Engineer: The target is a DUF7660 domain-containing protein from Pseudomonadota: MDLEQRLQQVNDEQSFLDFVQTLLDDRRQLQHRDSWQNHSIEDFLDGAQAWAEATGMGATQGLAQASPWRRFAVFLYCGKIYE

The starting nanobody, numbered sequentially along its chain, is: EVQLVESGGGLVQAGGSLRLFCAASGFTFGLYGMAWLRQAPGKRREWVADIGRHGRTRYADSVKDRFTISRDNAKNTVSLQMNSLKPEDTAIYFCARRSAWLGRSDARYVEGYDYWGQGTQVTVSS

Analyst: All structures and binding effects here are model predictions, so experiments might show something different.

Engineer: Could R56T+A100W cost the binder some of its grip on the target?

Analyst: No, the predicted grip stays about as before. Binder position 56 loses its salt bridge to the target's E83. The new tryptophan adds packing against target I81 but gives up alanine's backbone hydrogen bond to target W51, and the pose shifts. Gains and losses may cancel. The starting design remains the parent, the best so far and the base for the next substitutions.

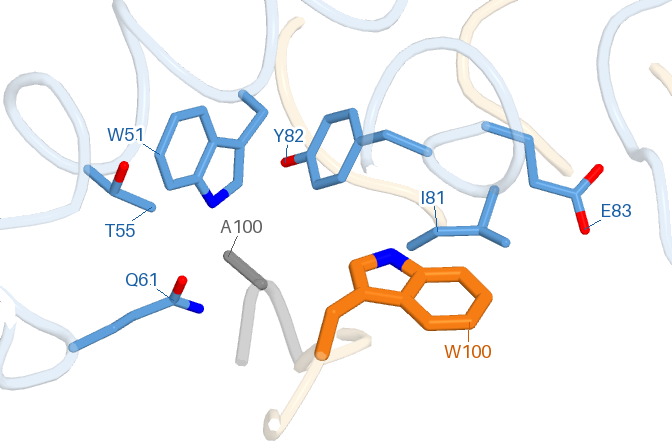
A100W near target W51, I81 and Y82, with the old side chain gray, the new one orange and target residues blue. Only one of the repeated predictions is pictured each time, with dashes for its possible hydrogen bonds; the text counts only contacts that most of the models share.

Engineer: Which way does G30R+L102I shift affinity?

Analyst: Upward; predicted affinity rises. In CDR1, arginine forms a salt bridge with target E53, where glycine had no lasting contact. In CDR3, isoleucine stays against target Y77 and trades C78 and I81 for V74. The new charge pair is a plausible cause, though neither substitution is tested alone. This design becomes the parent.

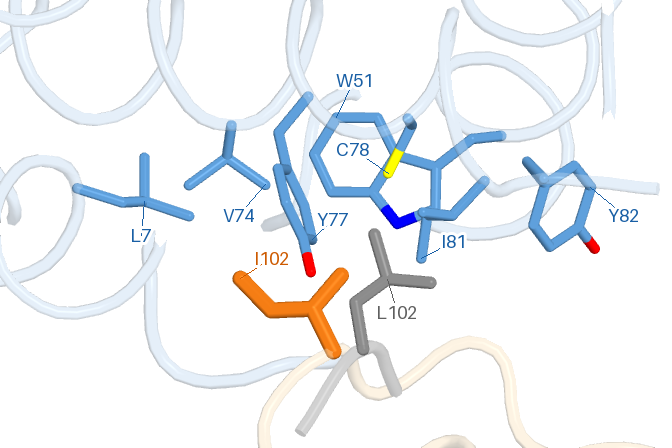
L102I among target V74, Y77, C78 and I81.

Engineer: How does L31W+H54Y compare with the parent?

Analyst: It probably underperforms. Tyrosine keeps the hydrogen bond to target D46 and adds packing, but tryptophan loses leucine's contact with target A50. Its neighbours suffer too: binder R30 loses its salt bridge, and binder Y32 its hydrogen bond to target A54. The large ring may unsettle CDR1.

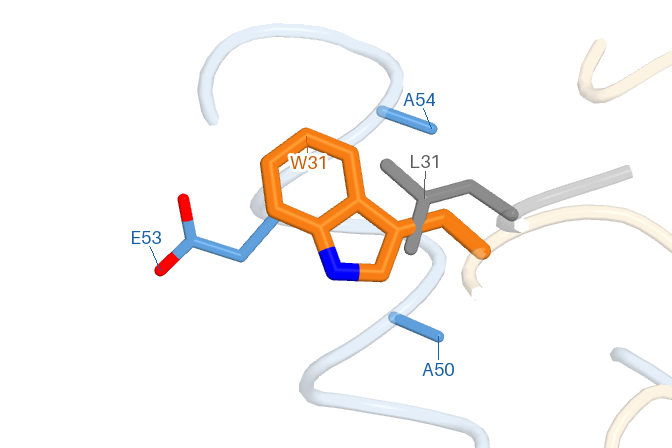
L31W beside target A50, E53 and A54.

Engineer: Does binding rise after Y32V+R56F?

Analyst: No, predicted binding falls sharply, and no reliable bound arrangement emerges. In the parent, Y32 hydrogen-bonds to the backbone of target A54, while R56 bonds to the backbone of target Q37 and pairs with E83. Neither hydrophobic replacement can make those side-chain bonds, which may explain the fall.

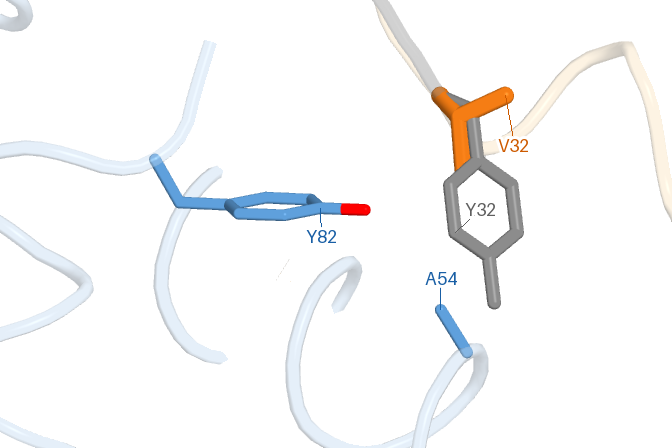
Y32V near target A54 and Y82.

Engineer: Could L31W+I102W loosen the binder's grip?

Analyst: Yes, the modelled grip loosens. Binder W102 reaches a broad patch of the target, including L7, W51, L63 and V74, but leaves Y77. With tryptophan at binder position 31, the salt bridge from R30 to target E53 disappears again. The extra hydrophobic contact apparently does not make up for the losses.

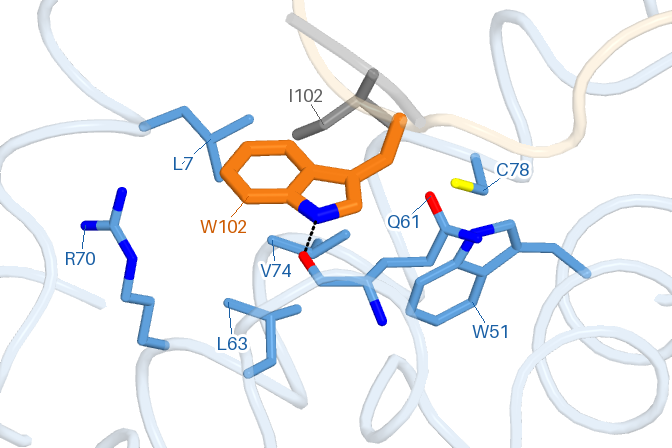
I102W among target L7, W51, Q61, L63 and V74.

Engineer: In which direction does L31H+R53I move affinity?

Analyst: Downward; affinity is expected to drop. Binder R53, in CDR2, forms a salt bridge with target D46, lies against A50, Y82 and E83, and bonds backbone to backbone with E83. Isoleucine retains only the packing against Y82 and E83. Histidine gains a hydrogen bond to target E53, but binder R30 loses its bridge to that residue.

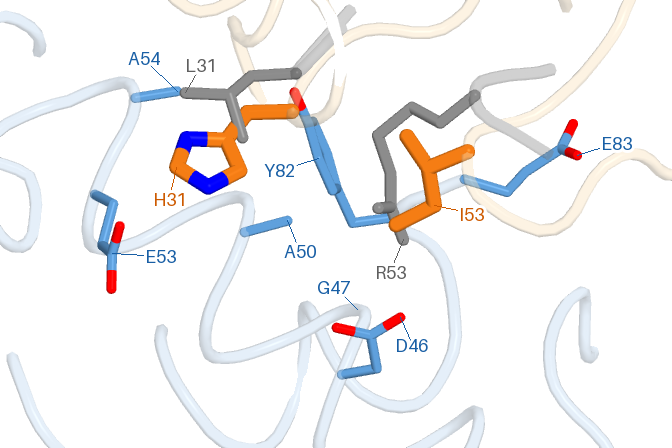
R53I and L31H near target D46, A50, E53, Y82 and E83.

Engineer: How does W101G+R104V fare against the parent?

Analyst: It probably outperforms it. Glycine keeps the backbone hydrogen bond to target Q61, so the tryptophan ring seems dispensable. Binder position 104 has no stable contact before or after, and binder R98 loses its salt bridge to target E83. The contacts don't explain the gain. Both substitutions carry forward.

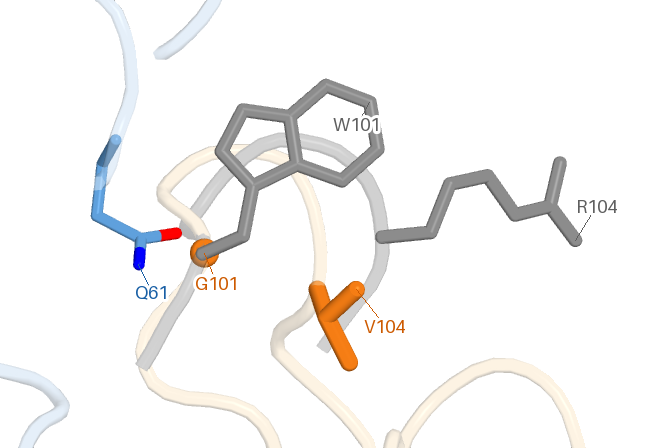
W101G and R104V with target Q61.

Engineer: Does R56Q+A100Y increase binding?

Analyst: No, computed binding falls. Glutamine only grazes target E83, where arginine formed a salt bridge. Tyrosine hydrogen-bonds to the backbone of target I81 and E83, but the bond to target W51 goes. The pose shifts, and binder G101 loses its bond to target Q61, although binder R98 regains its bridge. The bulky ring may displace CDR3.

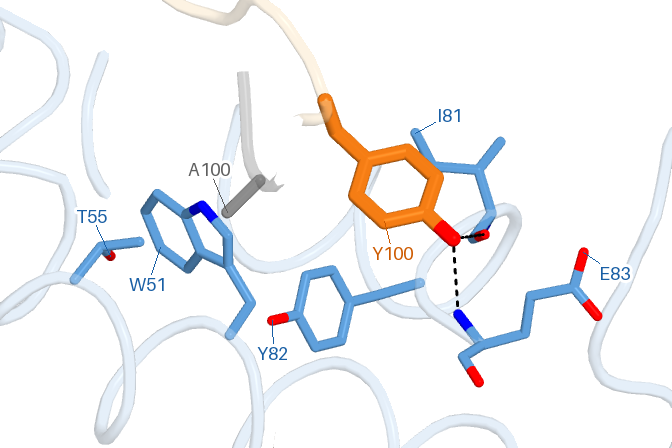
A100Y near target W51, I81, Y82 and E83.

Engineer: Could G33S+A100P weaken the binder's hold?

Analyst: No, the predicted hold tightens. Serine adds a hydrogen bond to the backbone of target E83. Proline keeps the backbone bond to target W51 and rests against T55 instead of Y82, while binder R98 recovers its bridge to target E83. Proline may stiffen the loop in a useful shape, but the two effects cannot be separated. This is the new parent.

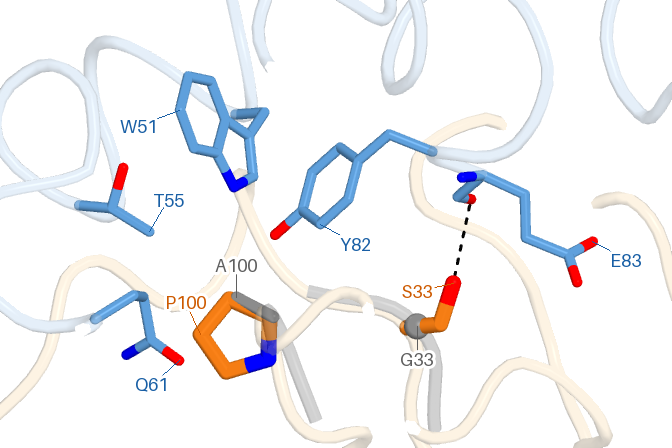
A100P and G33S near target W51, T55, Y82 and E83.

Engineer: Where does R30N+S33Y take affinity?

Analyst: Far downward, by prediction. Neutral asparagine loses the salt bridge to target E53. Tyrosine contacts target E83, but that residue loses its backbone-to-backbone bond with binder R53 and its bridge with binder R98. The ring may be too large for the space serine occupies.

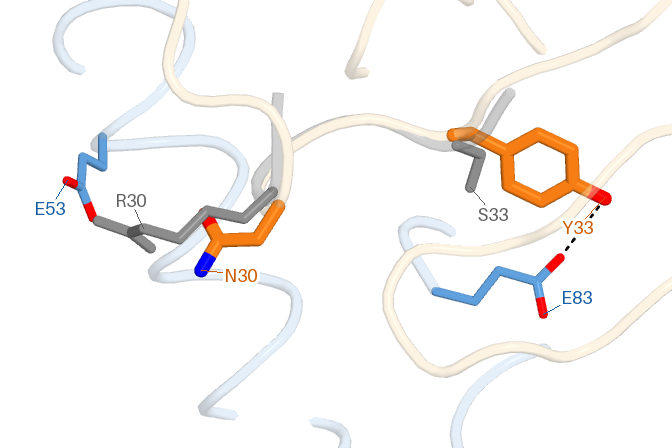
S33Y and R30N with target E53 and E83.

Engineer: Evaluate R30L+R53H against the parent.

Analyst: It probably underperforms by a wide margin, and the binder cannot be placed with confidence. The parent's two arginines pair with target E53 and D46. Leucine is uncharged and histidine mostly so, which suggests that both acidic residues lose a positive partner.

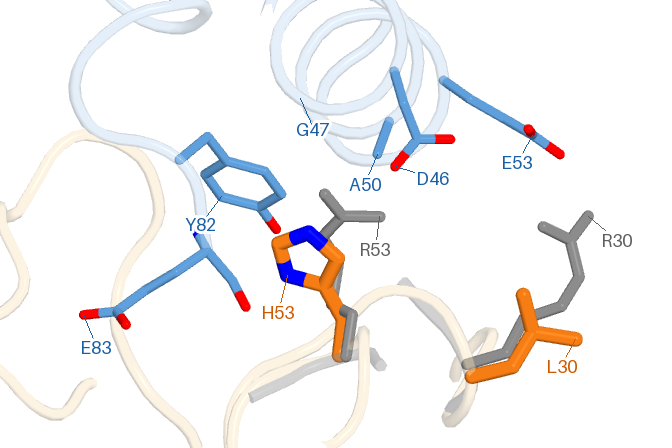
R53H and R30L laid onto the parent's pose, near target D46, E53 and E83.

Engineer: Does binding improve with R56Q+P100L?

Analyst: No, it is predicted to fall. Glutamine bonds to the backbone of target E83, but the salt bridges from binder positions 56 and 98 are gone. Leucine lies against target I81 and Y82, leaving proline's contacts with W51 and T55, and binder I102 loses target Y77. Reduced charge pairing and a rearranged CDR3 could both contribute.

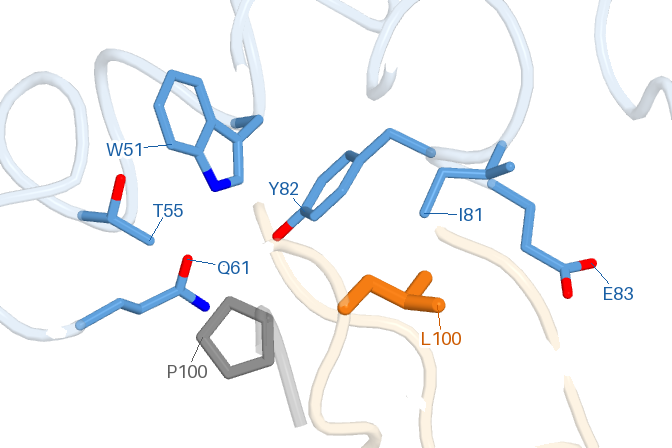
P100L among target W51, T55, I81 and Y82.

Engineer: Could R30D+R53T cost the binder some grip?

Analyst: Yes, the computed grip loosens greatly, with no dependable pose to inspect. Judging from the parent, aspartate would put a negative charge near target E53, and threonine has neither the charge nor the reach of the arginine that pairs with target D46.

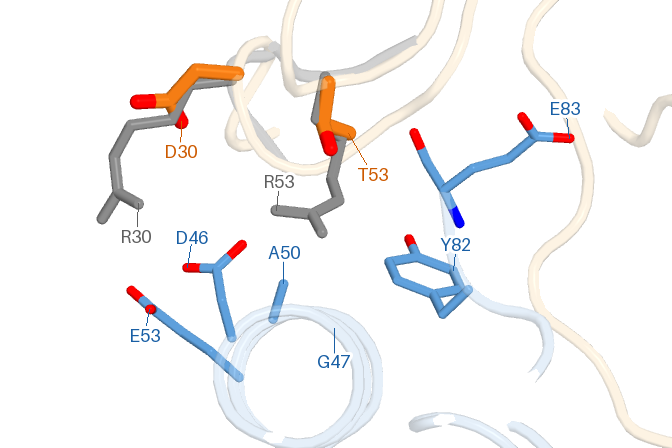
R53T and R30D laid onto the parent's pose, near target D46, E53 and E83.

Engineer: Predict how L31K+R53K shifts affinity.

Analyst: Steeply downward, the prediction says, and how the binder would sit is uncertain. Lysine at binder position 31 puts a charge where leucine covered target A50 and A54. At binder position 53 it preserves the charge but lacks arginine's flat, multiply bonding tip. Either could matter.

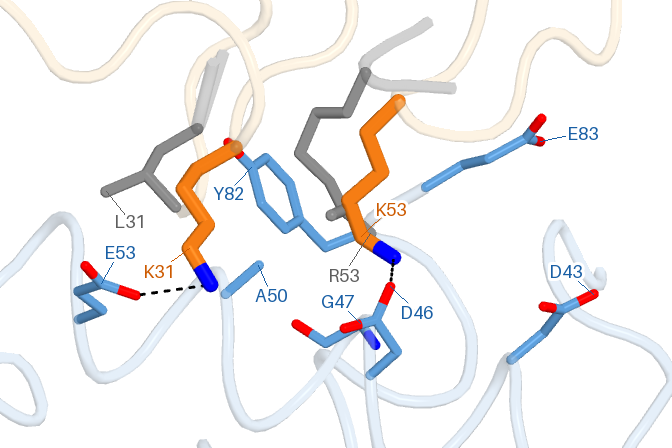
R53K and L31K near target D46, A50, E53 and Y82.

Engineer: How does L31D+P100G measure up to the parent?

Analyst: It probably does far worse, and yields no trustworthy complex. Aspartate would replace hydrophobic packing with a like charge beside target E53. Glycine would remove the ring that touches target T55 and could make CDR3 floppier.

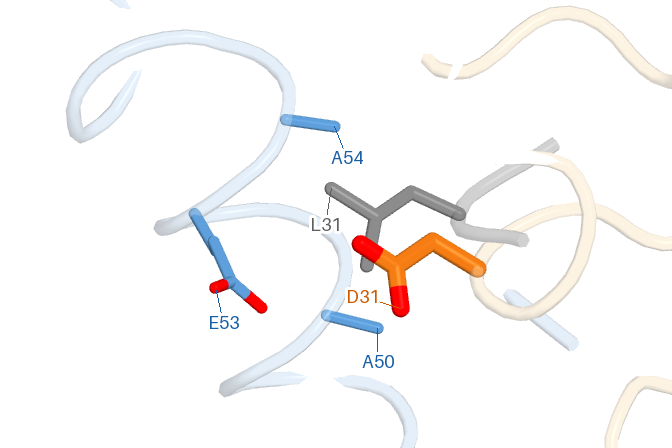
L31D beside target A50, E53 and A54.

Engineer: Does binding rise after R56E+R58S?

Analyst: No, modelled binding falls a long way. In the parent, both CDR2 arginines form salt bridges with target E83. Glutamate brings a like charge and hardly meets it, while serine makes no lasting contact. CDR3 also loses its hold on target W51 and Y77. Stripping positive charge from around E83 is a likely cause.

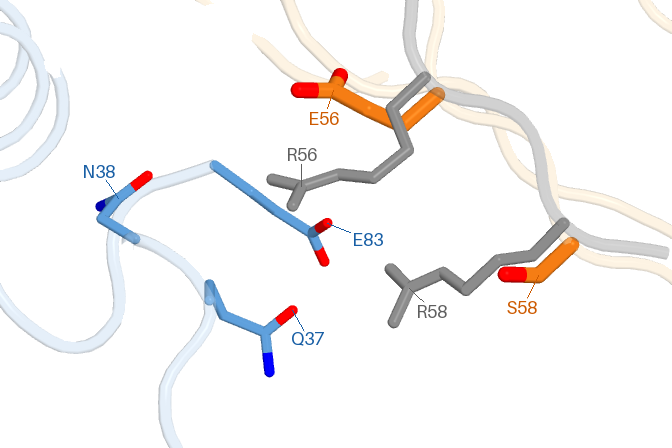
R56E and R58S near target Q37, N38 and E83.

Engineer: Could R53K+R58G reduce the binder's grip?

Analyst: Yes, the predicted grip loosens markedly. Lysine reproduces arginine's contacts, including the bridge to target D46, but glycine loses the bridge to target E83. Binder S33 and R98 lose their bonds to E83 as well. That points toward binder R58, although lysine is not cleared, since its other design also fares badly.

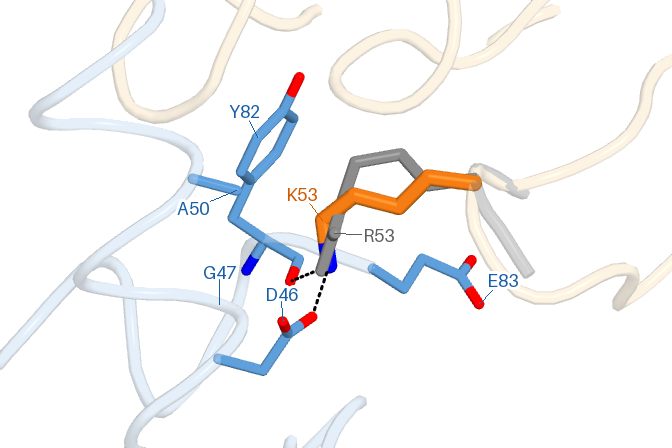
R53K among target D46, A50, Y82 and E83.

Engineer: Which way does G52V+G112A move affinity?

Analyst: Upward; expected affinity rises. In CDR2, valine packs against target E83, which glycine scarcely reached. Binder I102 picks up target I81, while binder R56 gives up its bond to target Q37. Valine may fill a small gap, though the CDR3 alanine, with no steady contact, could help indirectly. Both substitutions join the parent.

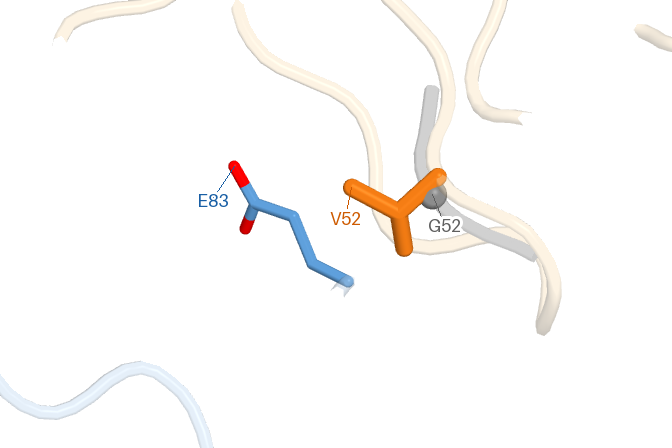
G52V beside target E83.

Engineer: How does V52L+R58E compare with that parent?

Analyst: It probably underperforms badly. Leucine still rests against target E83, but the salt bridges from binder positions 58 and 98 vanish. Charge reversal near E83 is the more obvious explanation, though the larger leucine may share the blame.

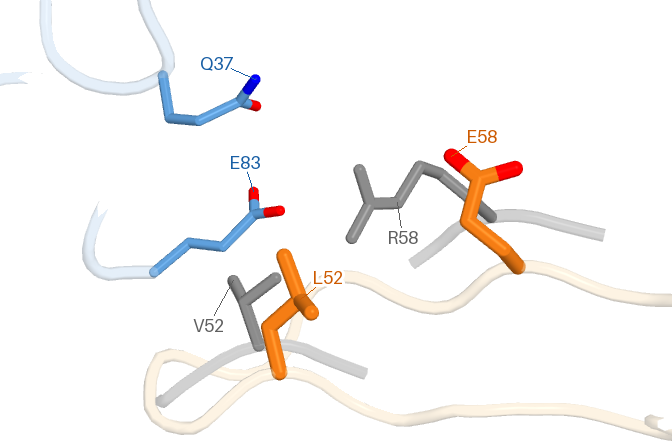
V52L and R58E near target Q37 and E83.

Engineer: Which design is best overall?

Analyst: The one carrying G30R+G33S+G52V+A100P+W101G+L102I+R104V+G112A. It is predicted to bind far better than the starting nanobody, and its interface is modelled with confidence.

Its sequence is: EVQLVESGGGLVQAGGSLRLFCAASGFTFRLYSMAWLRQAPGKRREWVADIVRHGRTRYADSVKDRFTISRDNAKNTVSLQMNSLKPEDTAIYFCARRSPGIGVSDARYVEAYDYWGQGTQVTVSS

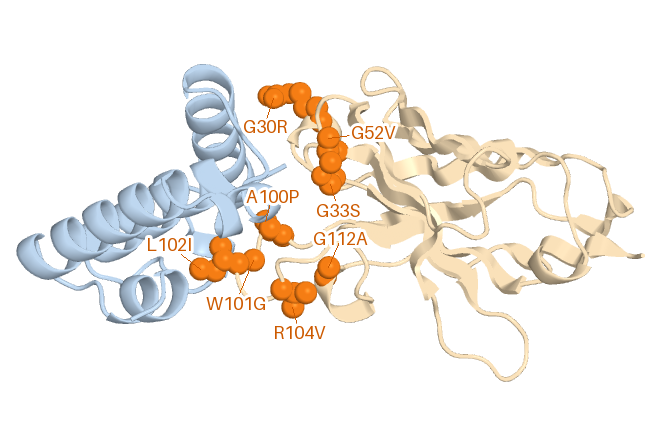
The whole final complex, with the target pale blue, the binder pale orange and side chains that differ from the start as orange spheres.

Engineer: What does this target want from a binder?

Analyst: The predictions favor arginines facing its acidic residues: binder R30 for target E53, binder R53 for target D46, and binder R56, R58 and R98 around target E83. They also favor compact binder residues beside E83, with serine at 33 for a hydrogen bond and valine at 52 for packing.

Along the target's helices, they favor binder L31 and Y32 over the A50 and A54 patch, and binder I102 against target V74, Y77 and I81. Binder P100 and G101 supply backbone bonds to target W51 and Q61 without needing bulk.

Since substitutions come in pairs, individual roles remain inferences. Still, every design that replaces binder L31, R53 or R58 fares worse, whereas the salt bridge from R56 or R98 can sometimes be spared. The predictions argue against acidic side chains near target E53 or E83 and against large rings at binder positions 31 and 33, and show no gain from bulkier residues at 100 or 102, even when they add contacts.